The target is an NAD(P)-binding domain-containing protein from Lactobacillales, and the sequence used may be just one domain of it. Its binding site spans helices and loops, offering both hydrophobic side chains and exposed backbone.

Target sequence: MKIGVIGANGKEGSLITAEAARRGHEVTSIVRSADKSTTDAYLVRDVYDLTTDDLKDFDVVVDAIGFSGPKVKKFVPSTQHLIDILTDTKVRLLVVGGAGSLYMDQKHDQQLYQTADFPAAVKPLSQEMGNALDLLRKSSLNWTYISPAANFNYQAKRTGQYVLAGEELTFDKDGQSEISYADYAIAMVDEIEQAKHQHERISVRW

Starting 78-residue minibinder: LVLSFRITLEEAREVMEEYARKHGVDESEVDDFFSDDDDDDEDIDVRKEEVRRGGRRVFRFGVTPLDGDDTAILDIYV

Co-folded model of the target and the binder:
Amino acid sequence: MKIGVIGANGKEGSLITAEAARRGHEVTSIVRSADKSTTDAYLVRDVYDLTTDDLKDFDVVVDAIGFSGPKVKKFVPSTQHLIDILTDTKVRLLVVGGAGSLYMDQKHDQQLYQTADFPAAVKPLSQEMGNALDLLRKSSLNWTYISPAANFNYQAKRTGQYVLAGEELTFDKDGQSEISYADYAIAMVDEIEQAKHQHERISVRW
Amino acid sequence: LVLSFRITLEEAREVMEEYARKHGVDESEVDDFFSDDDDDDEDIDVRKEEVRRGGRRVFRFGVTPLDGDDTAILDIYV
């Protein structure tokens, strides 16, 4: 498949790029600066400079852009721009999501970021990511938003295993909600290939 | 439950100070943790800290500084 990865030199974006390339997909890195890109095919573009013509020939585009601190306000306008330029194309958009907007139970009365133990200093990050998801829900795109587990474990190794769920935060038999970055990337590329979860948010854990 | 975030180092400090206040722990223990975090050290490993009151563990953090900016992975063991 022809796959464009926006934010391909980030921690998760690079693992998605490598996993897709290892499976024999044609991967293009879409990066903000021309530093040490990992793929032979690349495009230097700020997200706001991307056009329909830049993206229309991909089968799939992955949005793996991360924002931190005051830059979290960029989740909404960057997502709206991708919606605008991909509308009326056949391109499928997959988004590396956040766990904070996952619902705590099937009542959908409370999201993870709204719980008492969730740190106040991080609420803006989760809220802006959730606002970007709300834009996708209102769009006509063929989108898939993949939330990691509550413990998106930076240090953990590749296992090749994962469990998919939907809108709710879920736990394994030991009460853990955890996934490695590498196993998240496997789940992302599996969903690119299988196309099972169109126009919906899913979640992934071990 | 473990929560994990990619945030700025300043945000990580704010979270740790927030939890120290909630548990009646002196915020200078947070300062001690961050005073040892030198961004000029290219081999900085993940740090795990326990915060204790009366000899009892009340919460635990992991901070992993990231290359190229002032962000880190903050893990909170609640």

All structures and binding outcomes here are computational estimates, with no measurement behind them. Each mutant is built on and compared with the template, the best design so far. Residues belong to the binder unless marked as the target's.

The first mutant swaps Ser35 to Ala and Val46 to Ile. Ser35 makes no lasting contact, and loop residue Val46 grazes target Gln155. Predicted binding is unchanged, so the template stays. Ala35 adds no contact, and the larger Ile46 still only brushes the target.

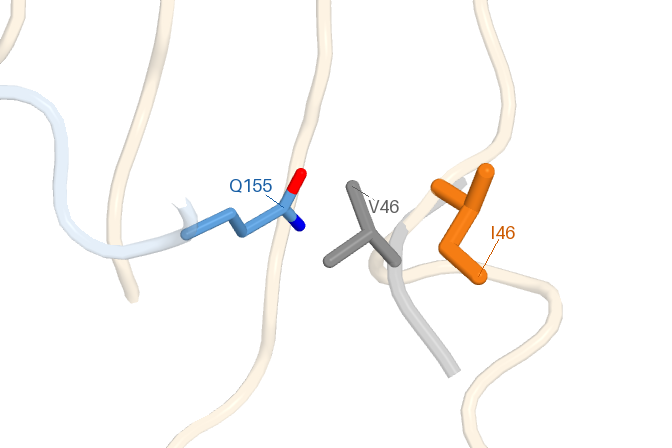
Val46 to Ile beside target Gln155, with the old side chain gray, the new one orange and the target blue. Here and below, any dashes link polar atoms that lie close in one sampled model; only those that persist from model to model count as bonds in the text.

The second mutant alters the first strand: Val2 to His, Ser4 to Leu and Ile7 to Thr. Val2 and Ser4 pair backbone to backbone with target Asn151 and Ala150, respectively. Ser4 also hydrogen-bonds to the backbone of target Phe152, and Ile7 rests on target Val122. Per the model, these swaps probably lower affinity sharply, and they are dropped. No reliable binding pose emerges. Leucine may crowd the backbone pairing, though any of the swaps could be responsible.

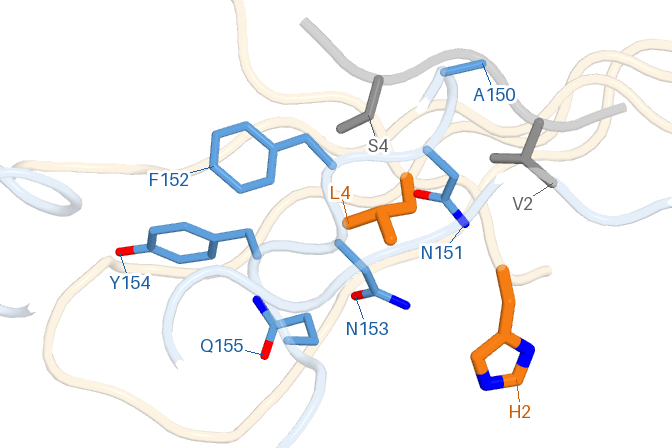
Ser4 to Leu and Val2 to His, overlaid on the template's pose near target Ala150, Asn151 and Phe152.

Next come Ser4 to Glu, at that same pairing, and Glu11 to Phe, where the first helix hydrogen-bonds to the backbone of target Gly69. The expected effect is much weaker binding, and neither is kept. The binder again cannot be placed reliably. Position 4 may need a small side chain, but phenylalanine also lacks the polar group of Glu11.

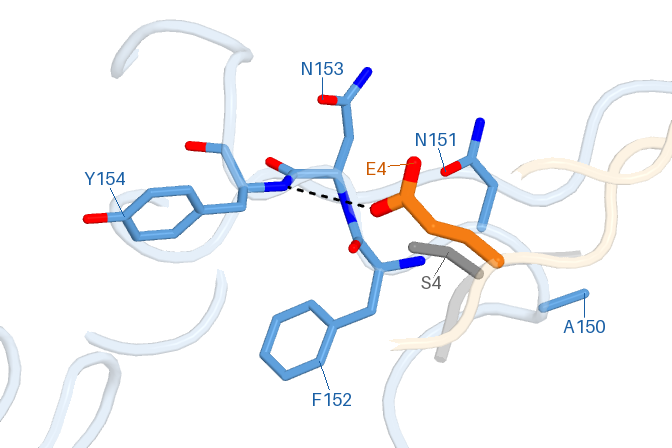
Ser4 to Glu near target Ala150, Asn151 and Phe152.

The fourth mutant swaps Arg6 to Glu and Ala72 to Val. The Arg6 backbone hydrogen-bonds to target Ser68, while Ala72, on the fourth strand, is outside the interface. In silico, affinity improves, and this becomes the template. Glu6 lightly touches target Lys11, Ser68 and Tyr181, Val72 stays out of contact, and Val78 now meets target Asp117. A negative charge plausibly suits the nearby lysine, although valine's preference for strands could also help.

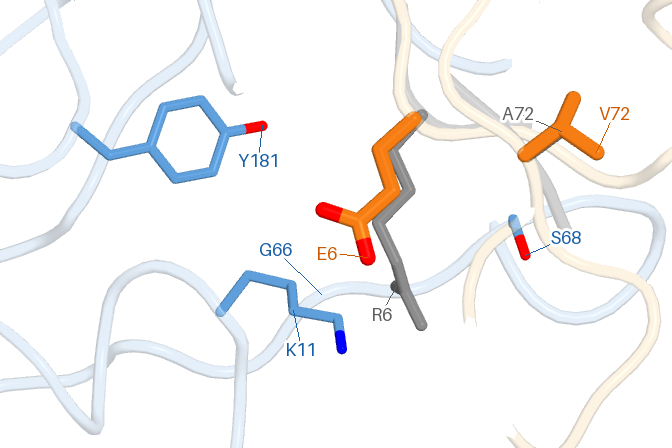
Arg6 to Glu and Ala72 to Val, with target Lys11, Ser68 and Tyr181.

Val2 to Tyr, Glu18 to Phe and Leu66 to Thr follow. Val2 pairs with target Asn151, helical Glu18 hydrogen-bonds to the backbone of target Ala120 and Ala121, and loop residue Leu66 lies against target Lys11 and Tyr154. The predicted effect on binding is negative, so the template stands. All the new residues touch the target, but Tyr2 loses the backbone pairing, Phe18 trades hydrogen bonds for packing on target Asp117 through Pro119, and Thr66 leaves target Tyr154. Aromatic bulk apparently does not repay these losses.

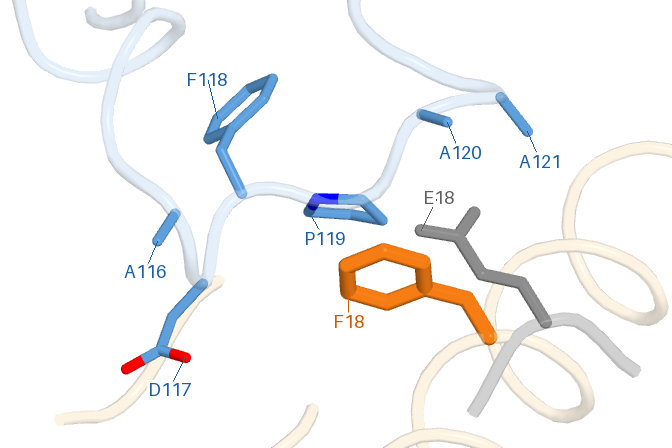
Glu18 to Phe beside target residues Ala116 through Ala121.

The sixth mutant swaps Val15 to Thr and Glu18 to Asn, both on the helix face covering target Pro119. The pair is a modelled loss for binding and is discarded. Thr15 keeps its contact, but Asn18 disengages, probably because it is too short to reach the target backbone.

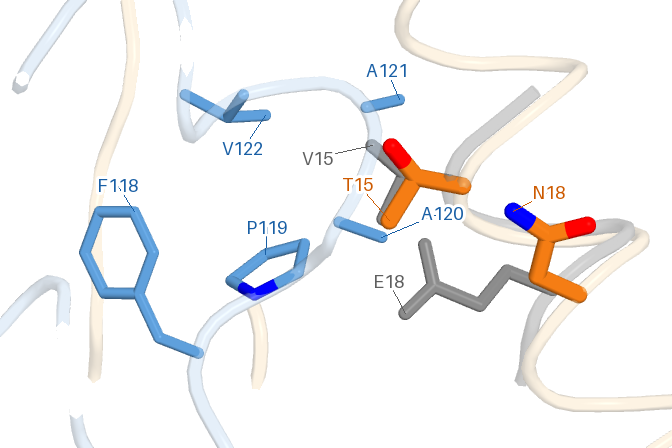
Val15 to Thr and Glu18 to Asn near target Pro119, Ala120 and Ala121.

The seventh combines Asp69 to Leu, Tyr77 to His and Val78 to Leu. Of these, only the terminal Val78 holds a contact, with target Asp117. Computed binding is about the same, and the template remains. Leu78 preserves that contact and Leu69 merely skims target Lys11, so the interface changes little.

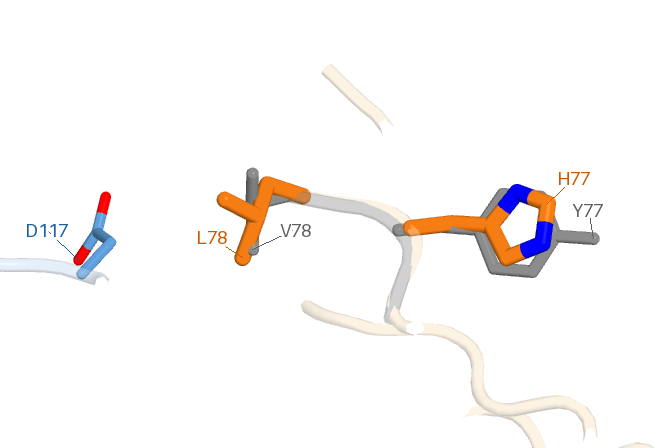
Val78 to Leu and Tyr77 to His, with target Asp117.

The eighth mutant returns Glu6 to Arg near target Lys11, swaps Val15 to Thr over target Pro119, and swaps the noncontacting Arg47 to Lys. The model suggests this lowers affinity, and it is set aside. Arg6 grazes target Lys11 and Leu125 and Thr15 keeps its packing, but Leu3, Glu11 and Val78 each lose a contact. Charge repulsion at position 6 or added polarity at position 15 could explain the decline.

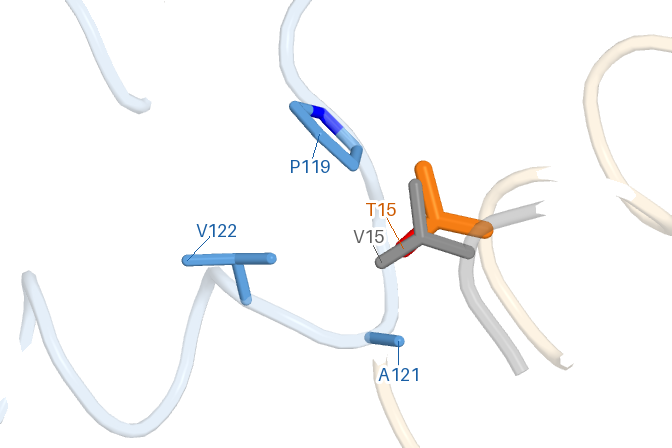
Val15 to Thr near target Pro119, Ala121 and Val122.

The ninth swaps Asp37 to Phe in the second helix, Arg52 to Leu in the second strand and Asp69 to Leu in a loop. None of the old residues holds a target contact. Binding is expected to get stronger, and this mutant becomes the template. The new side chains also stay off the target, while Arg47 gains packing against target Gln155 and Tyr19 loses it against target Pro119. Direct contacts do not explain the gain, which may arise within the binder's fold.

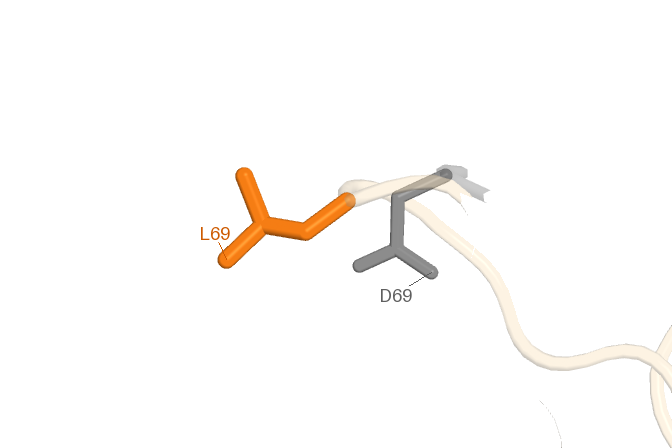
Asp69 to Leu, with no target residue close enough to show.

The tenth mutant carries Phe5 to Ile, Asp45 to Gly and Ile73 to Leu. Phe5, on the first strand, nestles against target Phe118, Pro119 and Val122. Asp45 and Ile73 both contact target Tyr154, with Asp45 adding a hydrogen bond. In silico, affinity falls far below that of the template, which is retained. Leu73 keeps its contact, but Ile5 reaches only target Val122, and Gly45, Arg47 and Thr64 lose their holds around target Tyr154 and Gln155. Thinner coverage of either patch could be the cause.

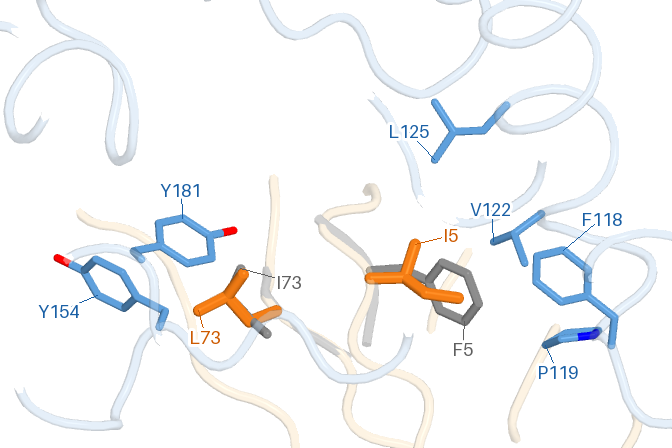
Phe5 to Ile and Ile73 to Leu, with target Phe118, Pro119, Val122 and Tyr154.

Phe5 to Tyr and Ile7 to Val then alter two residues resting on target Val122. The computed effect on binding is negative, and both are dropped. Tyr5 contacts target Phe118, Val122 and Leu125 but no longer Pro119, while Val7 makes only glancing contact. The added hydroxyl and the shorter side chain may each loosen the hydrophobic fit.

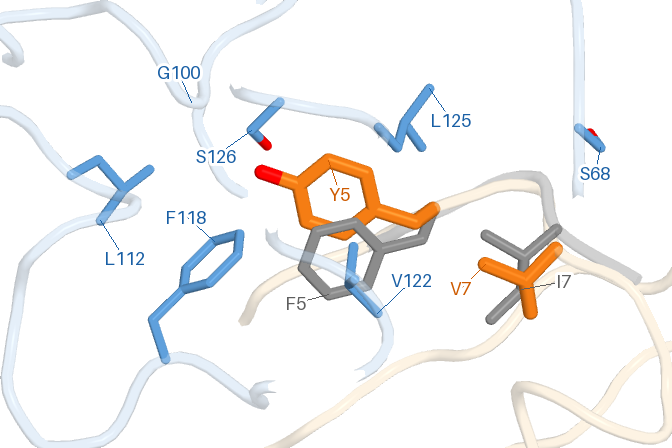
Phe5 to Tyr and Ile7 to Val near target Phe118, Val122 and Leu125.

The twelfth mutant swaps Phe5 to Thr in the same patch, and Glu14 to Gln where the helix brushes target Ala121. This is a large predicted loss and is not carried forward. Gln14 behaves like its predecessor, whereas Thr5 retains only target Val122. The missing aromatic ring is the likelier cause.

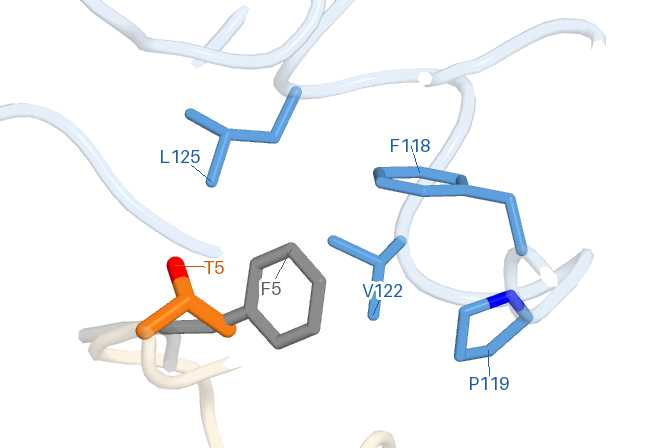
Phe5 to Thr near target Phe118, Pro119 and Val122.

Ile44 to Ala and Arg53 to Glu change loop and strand positions outside the interface. Modelled binding is essentially unchanged, so the template stays. Neither new residue engages the target.

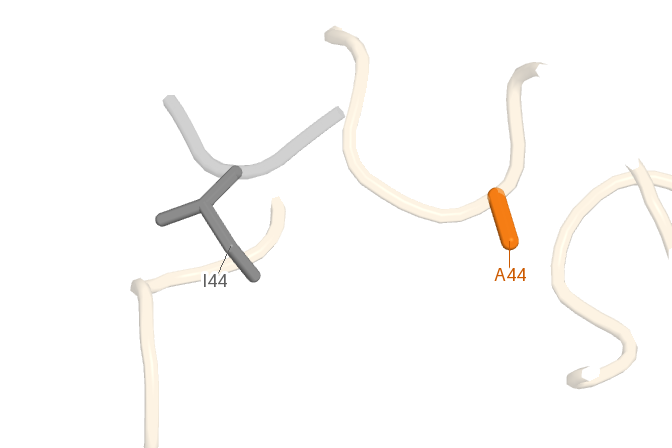
Ile44 to Ala, with the old binder overlaid on the new pose and no target residue nearby.

The fourteenth mutant swaps Glu27 to Gln, Glu49 to Ser and Asp70 to Gly, all acidic residues without lasting target contacts. Per the model, this probably lowers affinity, and it is discarded. The replacements make no contacts either, but Arg47 and Thr64 lose their packing on target Gln155 and Tyr154, respectively. An indirect effect of charge or shape is possible.

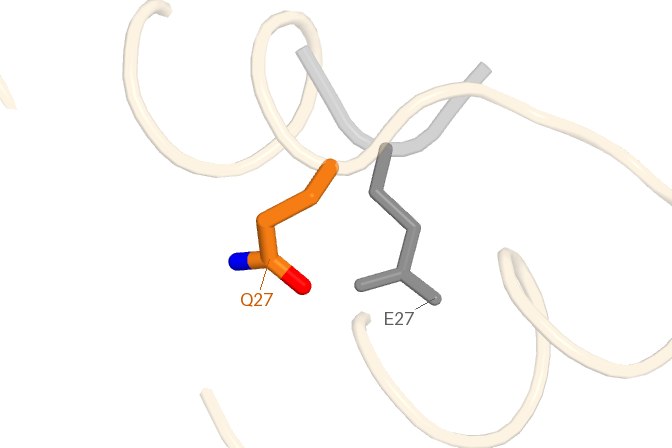
Glu27 to Gln, with no target residue in range.

The fifteenth pairs Arg47 to Gln, in the loop touching target Gln155, with Val51 to Thr, off the interface. Binding is predicted to get much weaker, and the template holds. Gln47 hydrogen-bonds to target Asn151 instead, Thr51 adds no contact, and Thr64 slips off target Tyr154. The new bond may reflect a less favorable loop arrangement.

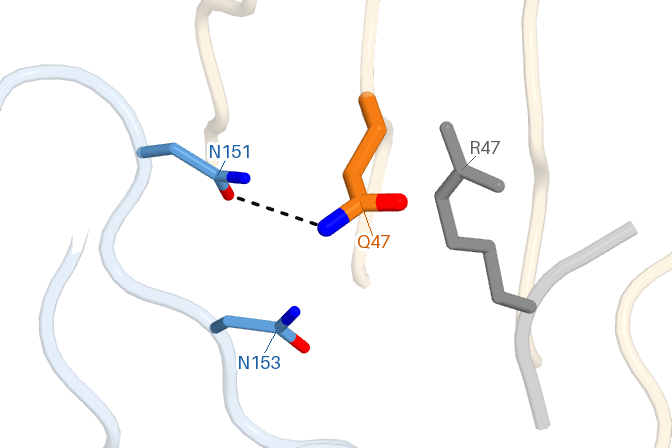
Arg47 to Gln near target Asn151 and Asn153, with the old binder overlaid on the new pose.

The sixteenth mutant swaps Leu3 to Phe, Glu6 to Asp and Val15 to Leu. Leu3 lies against target Leu112 and Phe118, Glu6 skims target Ser68, Leu125 and Tyr181, and Val15 covers target Pro119. In silico, affinity declines steeply, and the swaps are dropped. Phe3 and Leu15 keep the same partners and Asp6 forms a salt bridge with target Lys11, yet Arg47 and Thr64 lose their contacts. The bulkier side chains may shift the binder's seating.

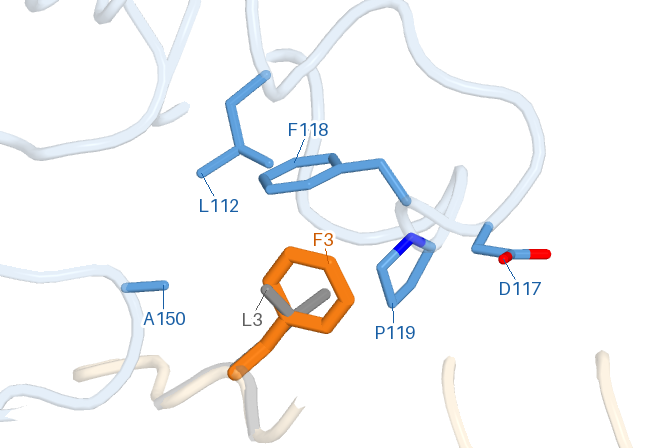
Leu3 to Phe near target Leu112 and Phe118.

Glu27 to Gln and Phe34 to Met alter noncontacting positions in the second helix. The modelled effect on binding is negative, and neither is kept. Both stay clear of the target and Tyr19 regains packing on target Pro119, so the contacts offer no explanation.

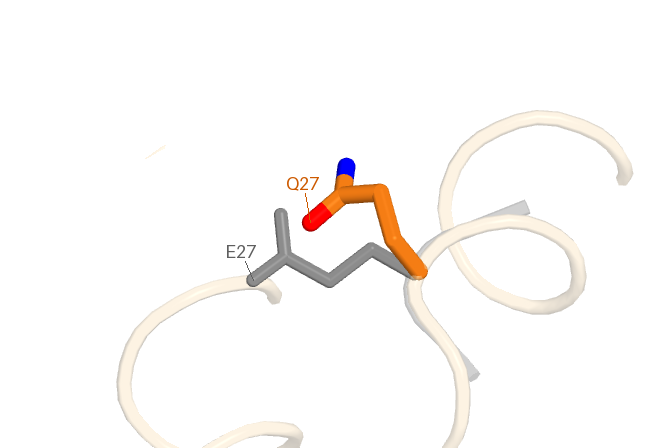
Glu27 to Gln, with no target residue near enough to draw.

The eighteenth mutant swaps Asp36 to Gln and Val51 to Thr, both outside the interface. The pair is predicted to be binding-neutral, leaving the template in place. Neither gains a contact, and Arg47 leaves target Gln155 at no evident cost. This points toward Arg47 to Gln in the earlier loss, though probably not through that lost contact alone.

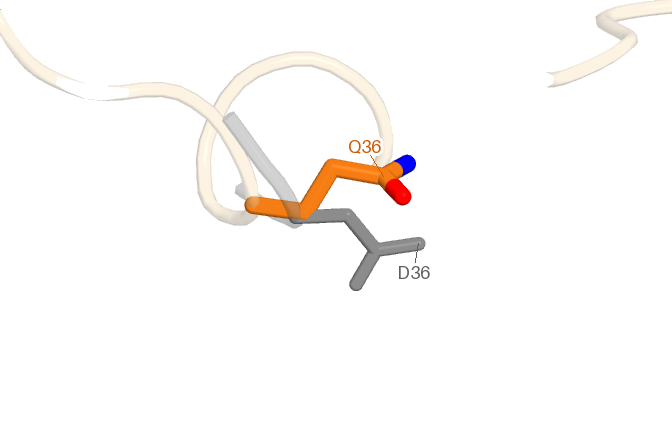
Asp36 to Gln, with no target residue nearby.

The best design carries Arg6 to Glu, Asp37 to Phe, Arg52 to Leu, Asp69 to Leu and Ala72 to Val. It is predicted to bind far better than the starting design, with a confidently modelled interface.

Final sequence: LVLSFEITLEEAREVMEEYARKHGVDESEVDDFFSDFDDDDEDIDVRKEEVLRGGRRVFRFGVTPLDGLDTVILDIYV

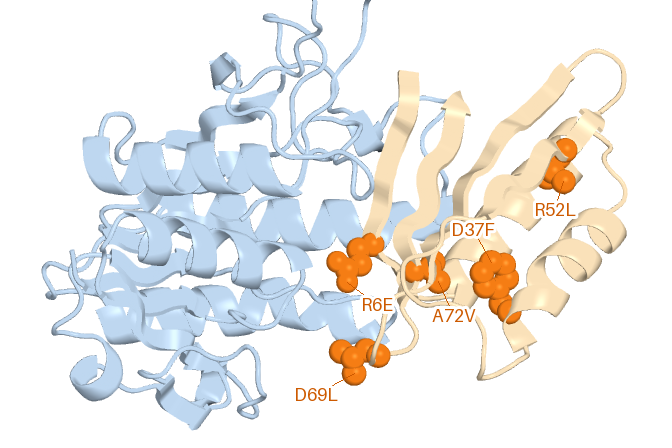
The final complex, with the target pale blue, the binder pale orange and the changed side chains as orange spheres.

The predictions favor a first strand that pairs with the backbone of target Ala150 and Asn151, with valine at position 2 and a small, polar serine at position 4. Leu3, Phe5, Ile7 and Val15 supply closely fitting hydrophobic cover for target Leu112, Phe118, Pro119 and Val122. Glutamates at positions 11 and 18 reach exposed target backbone, while Asp45, Thr64, Leu66 and Ile73 gather around target Tyr154, with arginine favored at position 47. Glutamate appears preferable to arginine at position 6, and hydrophobic residues at 37, 52, 69 and 72 accompany the gains, although no swap is tested alone. The predictions argue against enlarging Ser4, replacing Phe5, giving up the Glu18 hydrogen bonds, adding bulk at positions 3 and 15 together, or assuming that residues outside the interface are free to change.